Q: The target is a DUF1643 domain-containing protein from Gammaproteobacteria.

Target sequence: MRNQRQTKARLPTTVLSVNKGLSAPVRGQAGFSRCRRYRYWLRRDWDRALPQCAFIGLNPSTADAQTDDPTLRRCMGFARQWGYGSLLLVNLFGFRATDPAALSTVSDPVGPGANHWLRRAAAESPLLVAAWGNGGQLFERATRVAHLIHNAQCLGVTAQGMPRHPLYCPKRSRLIPYRPPS

Starting binder: QYSRNYFVVDYDGKTGIFKASLRGRSLVASSKSELENAMDVLMELYLELFPDEEDDEDDEDDDE

Predicted starting complex, target first:
Amino acid sequence: MRNQRQTKARLPTTVLSVNKGLSAPVRGQAGFSRCRRYRYWLRRDWDRALPQCAFIGLNPSTADAQTDDPTLRRCMGFARQWGYGSLLLVNLFGFRATDPAALSTVSDPVGPGANHWLRRAAAESPLLVAAWGNGGQLFERATRVAHLIHNAQCLGVTAQGMPRHPLYCPKRSRLIPYRPPS
Amino acid sequence: QYSRNYFVVDYDGKTGIFKASLRGRSLVASSKSELENAMDVLMELYLELFPDEEDDEDDEDDDE
Repeated sequence: MRNQRQTKARLPTTVLSVNKGLSAPVRGQAGFSRCRRYRYWLRRDWDRALPQCAFIGLNPSTADAQTDDPTLRRCMGFARQWGYGSLLLVNLFGFRATDPAALSTVSDPVGPGANHWLRRAAAESPLLVAAWGNGGQLFERATRVAHLIHNAQCLGVTAQGMPRHPLYCPKRSRLIPYRPPS
Repeated sequence: QYSRNYFVVDYDGKTGIFKASLRGRSLVASSKSELENAMDVLMELYLELFPDEEDDEDDEDDDE
């Protein structure tokens, strides 16, 4: 991918700082179901000249087009560190809940748009990171989506073989191939 | 119909402006409360203009 370098450019010369509120405004987007109970995807953009990184989480919590949560900030930190210019966050389950226990009680925790966005993330992102933690075992969801995310990577695996959640990974964690459950 | 039947919300950190979009229509808002109102308006317009495009997103309670 070609960068336009200008000798008069006044932008920082390093990859953008992870302190988004102090370095430069980040553009945000989010896609919601019409009933607003599902959030299928969320984007942050900070450098259009650099490629997209995607993360696959368990389910959406409080983050929206404007608001970051601690998980999203951590994912952006990794993406910036790895040299990416945008983050796409998609989820195994589209249902919005701050407590993942709610996923066991709702009629459709996945939502009609979740698989579509997993496919788009896999197709459009040079790097796809599985990061949903042990909750991915619920309803065999990780197994059911394995065919959609062929070349996913992860930051490590749990004792149950699930890809680690980003908040439990050190900042200097290395990517490894994600091996879906059989 | 899935790809056209959901909200997209944009936020521009430079201006503090939200834009909500649904099925080809958009409204802007300058606060989260205005955004919620804009999304309510867009949803009402959607139901009026495209009644045959409703989906099952509002039947969550039927999963017993």

A: All structures and binding effects here are computed predictions, not measurements, and may be mistaken.

Q: The first round is Y46F, in the binder's helix, where the tyrosine rests against the target's R34. What happens?

A: Predicted binding is about the same, so the starting design remains the parent. Phenylalanine still meets R34, suggesting that the ring is enough for this contact.

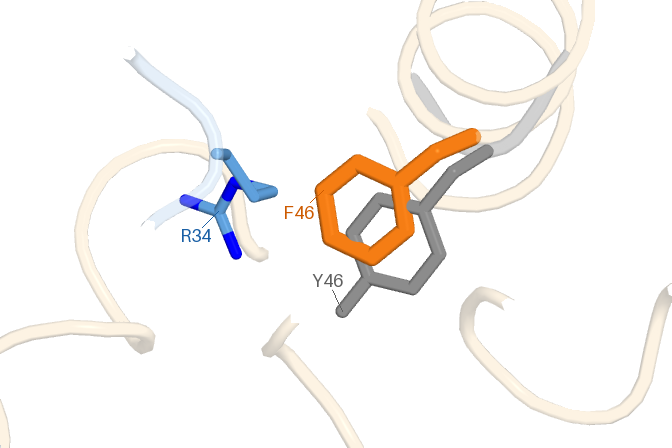
Y46F beside the target's R34, with the old binder overlaid on the new pose, the old side chain gray, the new one orange and the target blue. Here and below, any dashes link polar atoms that lie close in one sampled model; some don't hold up in repeat predictions, and the text doesn't count them.

Q: Binder loop residue E57 touches the target's R34 and C35 and hydrogen-bonds to their backbone. What does E57W do?

A: It is predicted to boost binding, and this design becomes the parent. The tryptophan lies on a different target patch, made of Y40, P112, G113, H116 and W117. Its broad ring probably suits that largely aromatic surface, burying area that a glutamate would cover poorly.

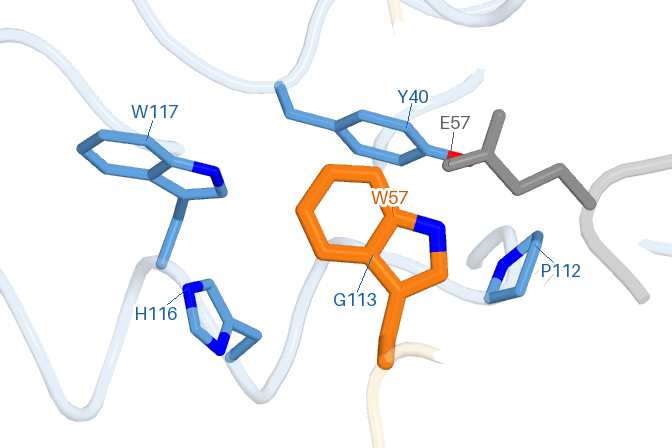
E57W with the target's Y40, P112, G113, H116 and W117, the old binder overlaid on the new pose.

Q: With W57 lying on that patch, what comes of W57K?

A: The design is less likely to bind, by the model, so tryptophan stays. Lysine only grazes the target's P112, and its flexible, charged chain seems a poor substitute for a flat ring.

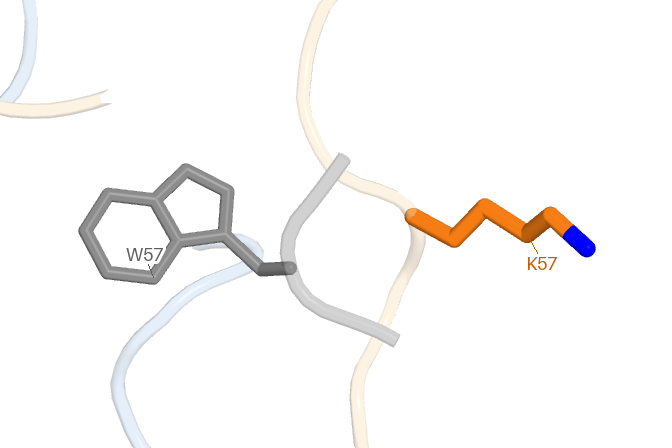
W57K, with the old binder overlaid on the new pose.

Q: F7, in the binder's first strand, pairs its backbone with the target's F32 and touches both F32 and R34. How does F7W fare?

A: It is predicted to diminish binding greatly and is dropped. Tryptophan keeps those contacts, reaches the target's R36 and hydrogen-bonds to the R34 backbone. However, the binder settles differently, losing hydrogen bonds from its N5 to the target's R34 and from its Y11 to the target's Q66. The larger ring may fit only at the expense of the surrounding interface.

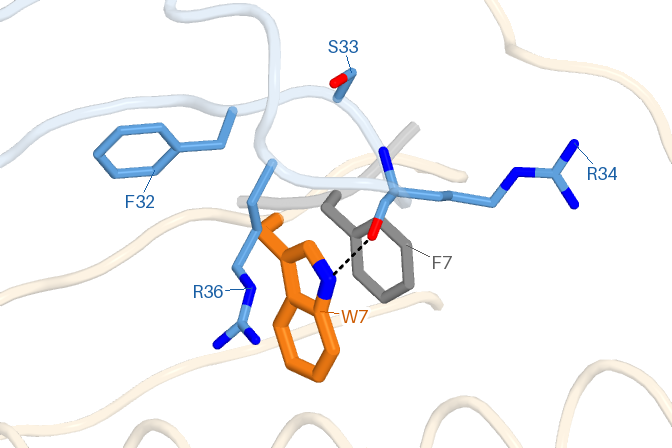
F7W with the target's F32, S33, R34 and R36.

Q: G13, in the loop after that binder strand, just brushes the target's V26. What about G13Y?

A: By the model, this design is more likely to bind, and it becomes the parent, with W57 retained. Tyrosine lies against the target's P25, V26 and R27, pairs its backbone with V26 and hydrogen-bonds to R44. It probably helps by extending the strand pairing and covering surface that glycine, lacking a side chain, cannot reach.

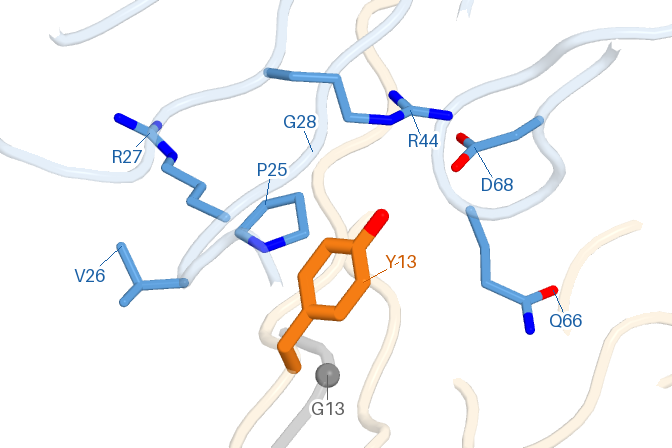
G13Y with target residues including P25, V26, R27 and R44.

Q: E60, in the binder's acidic tail, makes glancing contact with the target's R119. What is the effect of E60Y?

A: Predicted binding hardly moves, and the parent stands. The tyrosine finds no lasting partner, and the binder's D59 loses its salt bridge to R119. An aromatic ring apparently offers little without a surface to settle on.

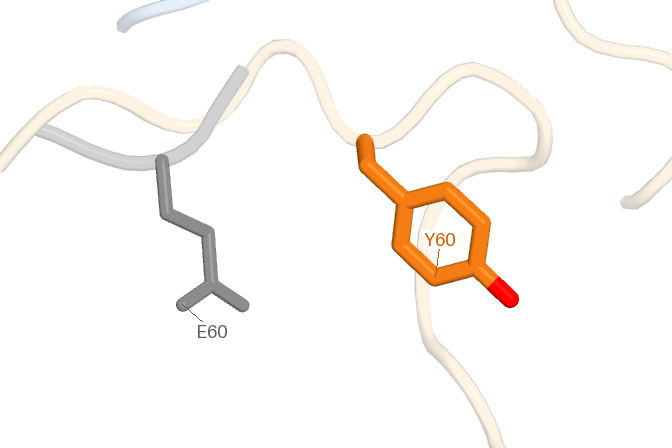
E60Y, with the old binder overlaid on the new pose.

Q: In this parent, the binder's Y46 both touches and hydrogen-bonds to the target's R34. How does Y46F do here?

A: The design is about as likely to bind, by the model, so tyrosine stays. Phenylalanine keeps the ring contact without the hydrogen bond, which suggests that bond contributes little.

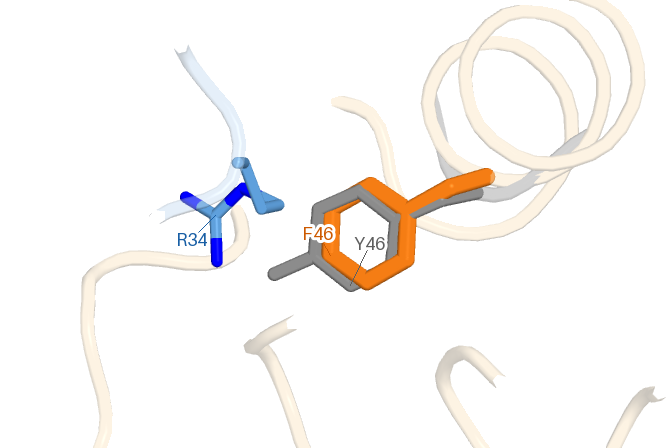
Y46F beside the target's R34.

Q: The binder's F7 now touches the target's F32, R34 and R36. What follows from F7L?

A: This replacement is predicted to diminish binding and is not kept. The backbone still pairs with F32, but the leucine side chain meets only R36. It likely fills the site less fully than a ring, whose flat face can lie against arginines.

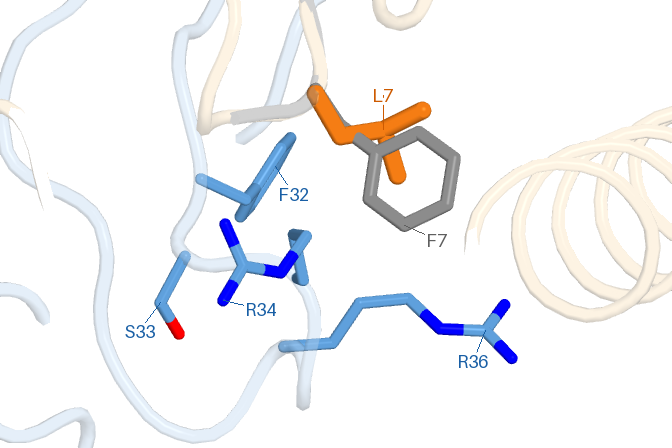
F7L with the target's F32, S33, R34 and R36.

Q: M43, in the binder's helix, leans on the target's R34. What does M43L bring?

A: There is no clear change in predicted binding, and the parent is retained. Leucine also touches R34, so either nonpolar chain seems adequate.

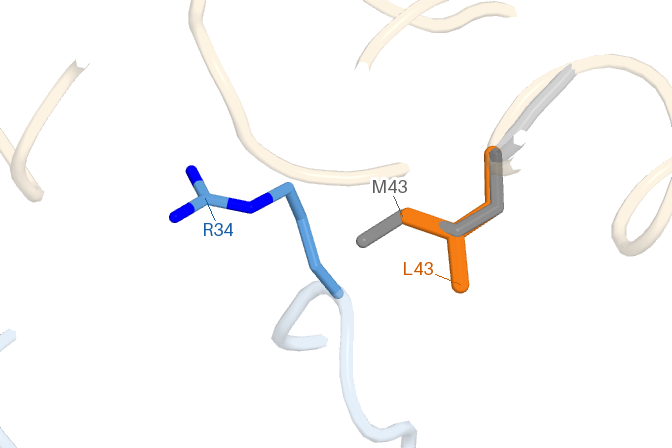
M43L beside the target's R34.

Q: The binder's D52 sits in a loop, with no persistent target contact. And D52E?

A: The model finds binding about equally likely, so aspartate stays. Glutamate also stays clear of the target, and a slightly longer chain with the same charge presumably alters little.

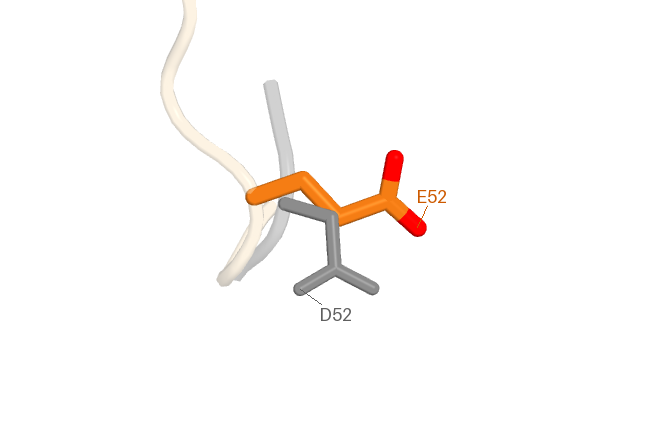
The binder's D52E replacement in close-up.

Q: D61, in the binder's tail, forms a salt bridge with the target's R119. How does D61E turn out?

A: Predicted binding holds level, leaving the parent in place. E61 has no stable partner, but the binder's D63 takes up a bridge to R119. Nearby acids may be able to stand in for one another.

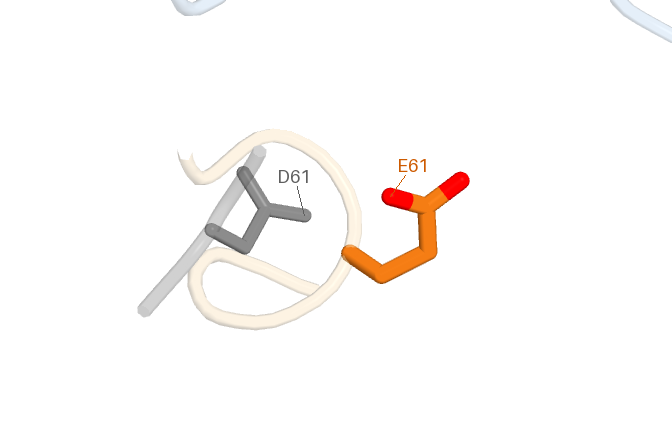
D61E, with the old binder overlaid on the new pose.

Q: Binder loop residue N5 hydrogen-bonds through its backbone to the target's R34. What happens with N5F?

A: It is predicted neither to boost nor to diminish binding appreciably, and is set aside. The bond survives, as is reasonable for one made by the main chain.

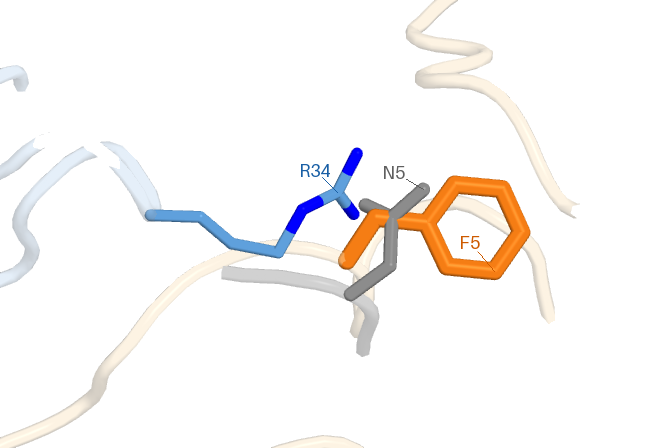
N5F beside the target's R34.

Q: Its loop neighbor Y6 rests against the target's G31 and W41. What does the Y6E round show?

A: The modelled chance of binding is much the same, so Y6 remains. Glutamate hydrogen-bonds to the target's W41 and W117, while the binder's N5, F7 and M39 each give up an interaction. The gains and losses may cancel.

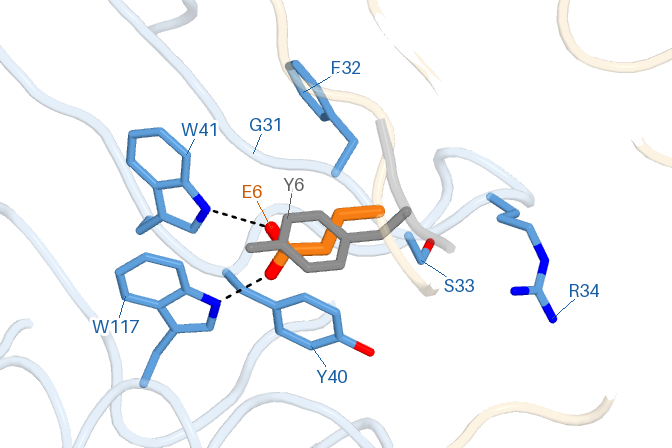
Y6E with target residues including G31, W41 and W117.

Q: Back at the binder's E60, which skims the target's R119, what about E60L?

A: Binding is predicted to be essentially unchanged, and the parent stays. Leucine makes no sustained contact, so it probably buries nothing useful.

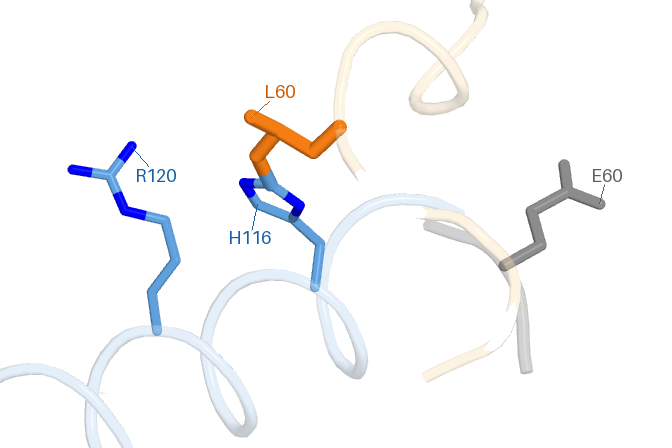
E60L with the target's H116 and R120, the old binder overlaid on the new pose.

Q: And E60P, at that same lightly engaged glutamate?

A: The design is about as likely to bind as the parent, by the model, and is not adopted. Proline also stays off the target. This position seems to need neither its charge nor a fully flexible backbone.

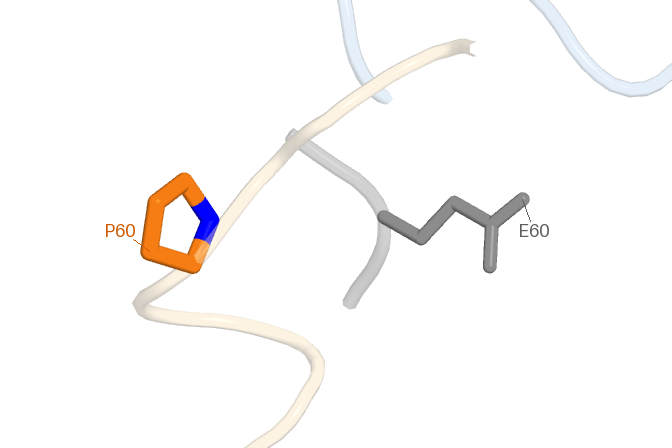
E60P, with the old binder overlaid on the new pose.

Q: Returning to the binder's N5 and its backbone bond to the target's R34, what does N5W do?

A: It leaves predicted binding about where it is, and asparagine is kept. Tryptophan preserves the bond and adds no contact, again suggesting that the side chain matters little here.

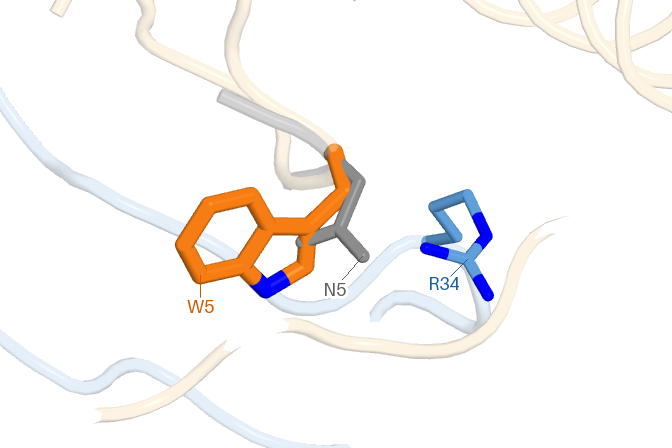
N5W beside the target's R34.

Q: The ring of the binder's F7 sits among the target's F32, R34 and R36. What is the result of F7E?

A: By the model, the design is far less likely to bind, so phenylalanine stays. Glutamate keeps the backbone pairing and forms a salt bridge with R36, but the ring's contacts disappear. The binder's E36 also loses its own bridge to R36, and its L22 loses touch with R34. The new charge probably just displaces an existing partner while sacrificing nonpolar contact.

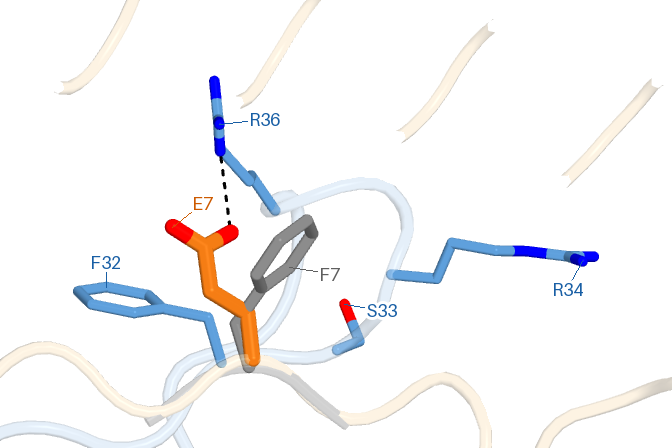
F7E with the target's F32, S33, R34 and R36.

Q: Which design is best overall?

A: The one carrying G13Y/E57W. By the model, it is far more likely to bind than the starting design, and its interface is predicted with confidence.

Final binder: QYSRNYFVVDYDYKTGIFKASLRGRSLVASSKSELENAMDVLMELYLELFPDEEDDWDDEDDDE

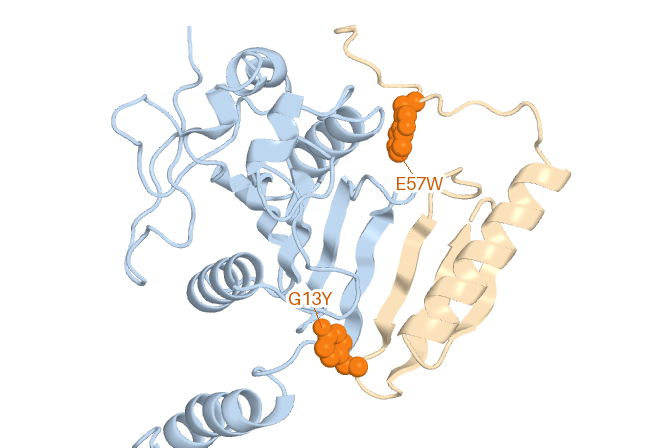
The whole final complex, with the target pale blue, the binder pale orange and the binder's Y13 and W57 side chains as orange spheres.

Q: What does this target want from a binder?

A: The predictions favor a strand that pairs with the target's own, joining the backbones of binder F7, V9 and Y11 to target F32, A30 and G28. Tyrosine at binder position 13 continues that pairing to the target's V26 and covers the adjacent surface. Position 7 does best with phenylalanine among the residues tried, and position 57 with tryptophan, on the target's patch around Y40, H116 and W117.

The binder's helix adds salt bridges, from K32 to the target's D64 and from E36 and D40 to the target's R36, though no replacement tests those positions. Against the target's R34, methionine or leucine serves at binder position 43, and tyrosine or phenylalanine at 46. Binder positions 5, 6, 52, 60 and 61 tolerate the replacements tried without predicted gain.

The predictions argue against lysine at binder position 57, and against a bulkier ring, a smaller aliphatic chain or an acid at position 7, even when the replacement offers a new hydrogen bond or salt bridge.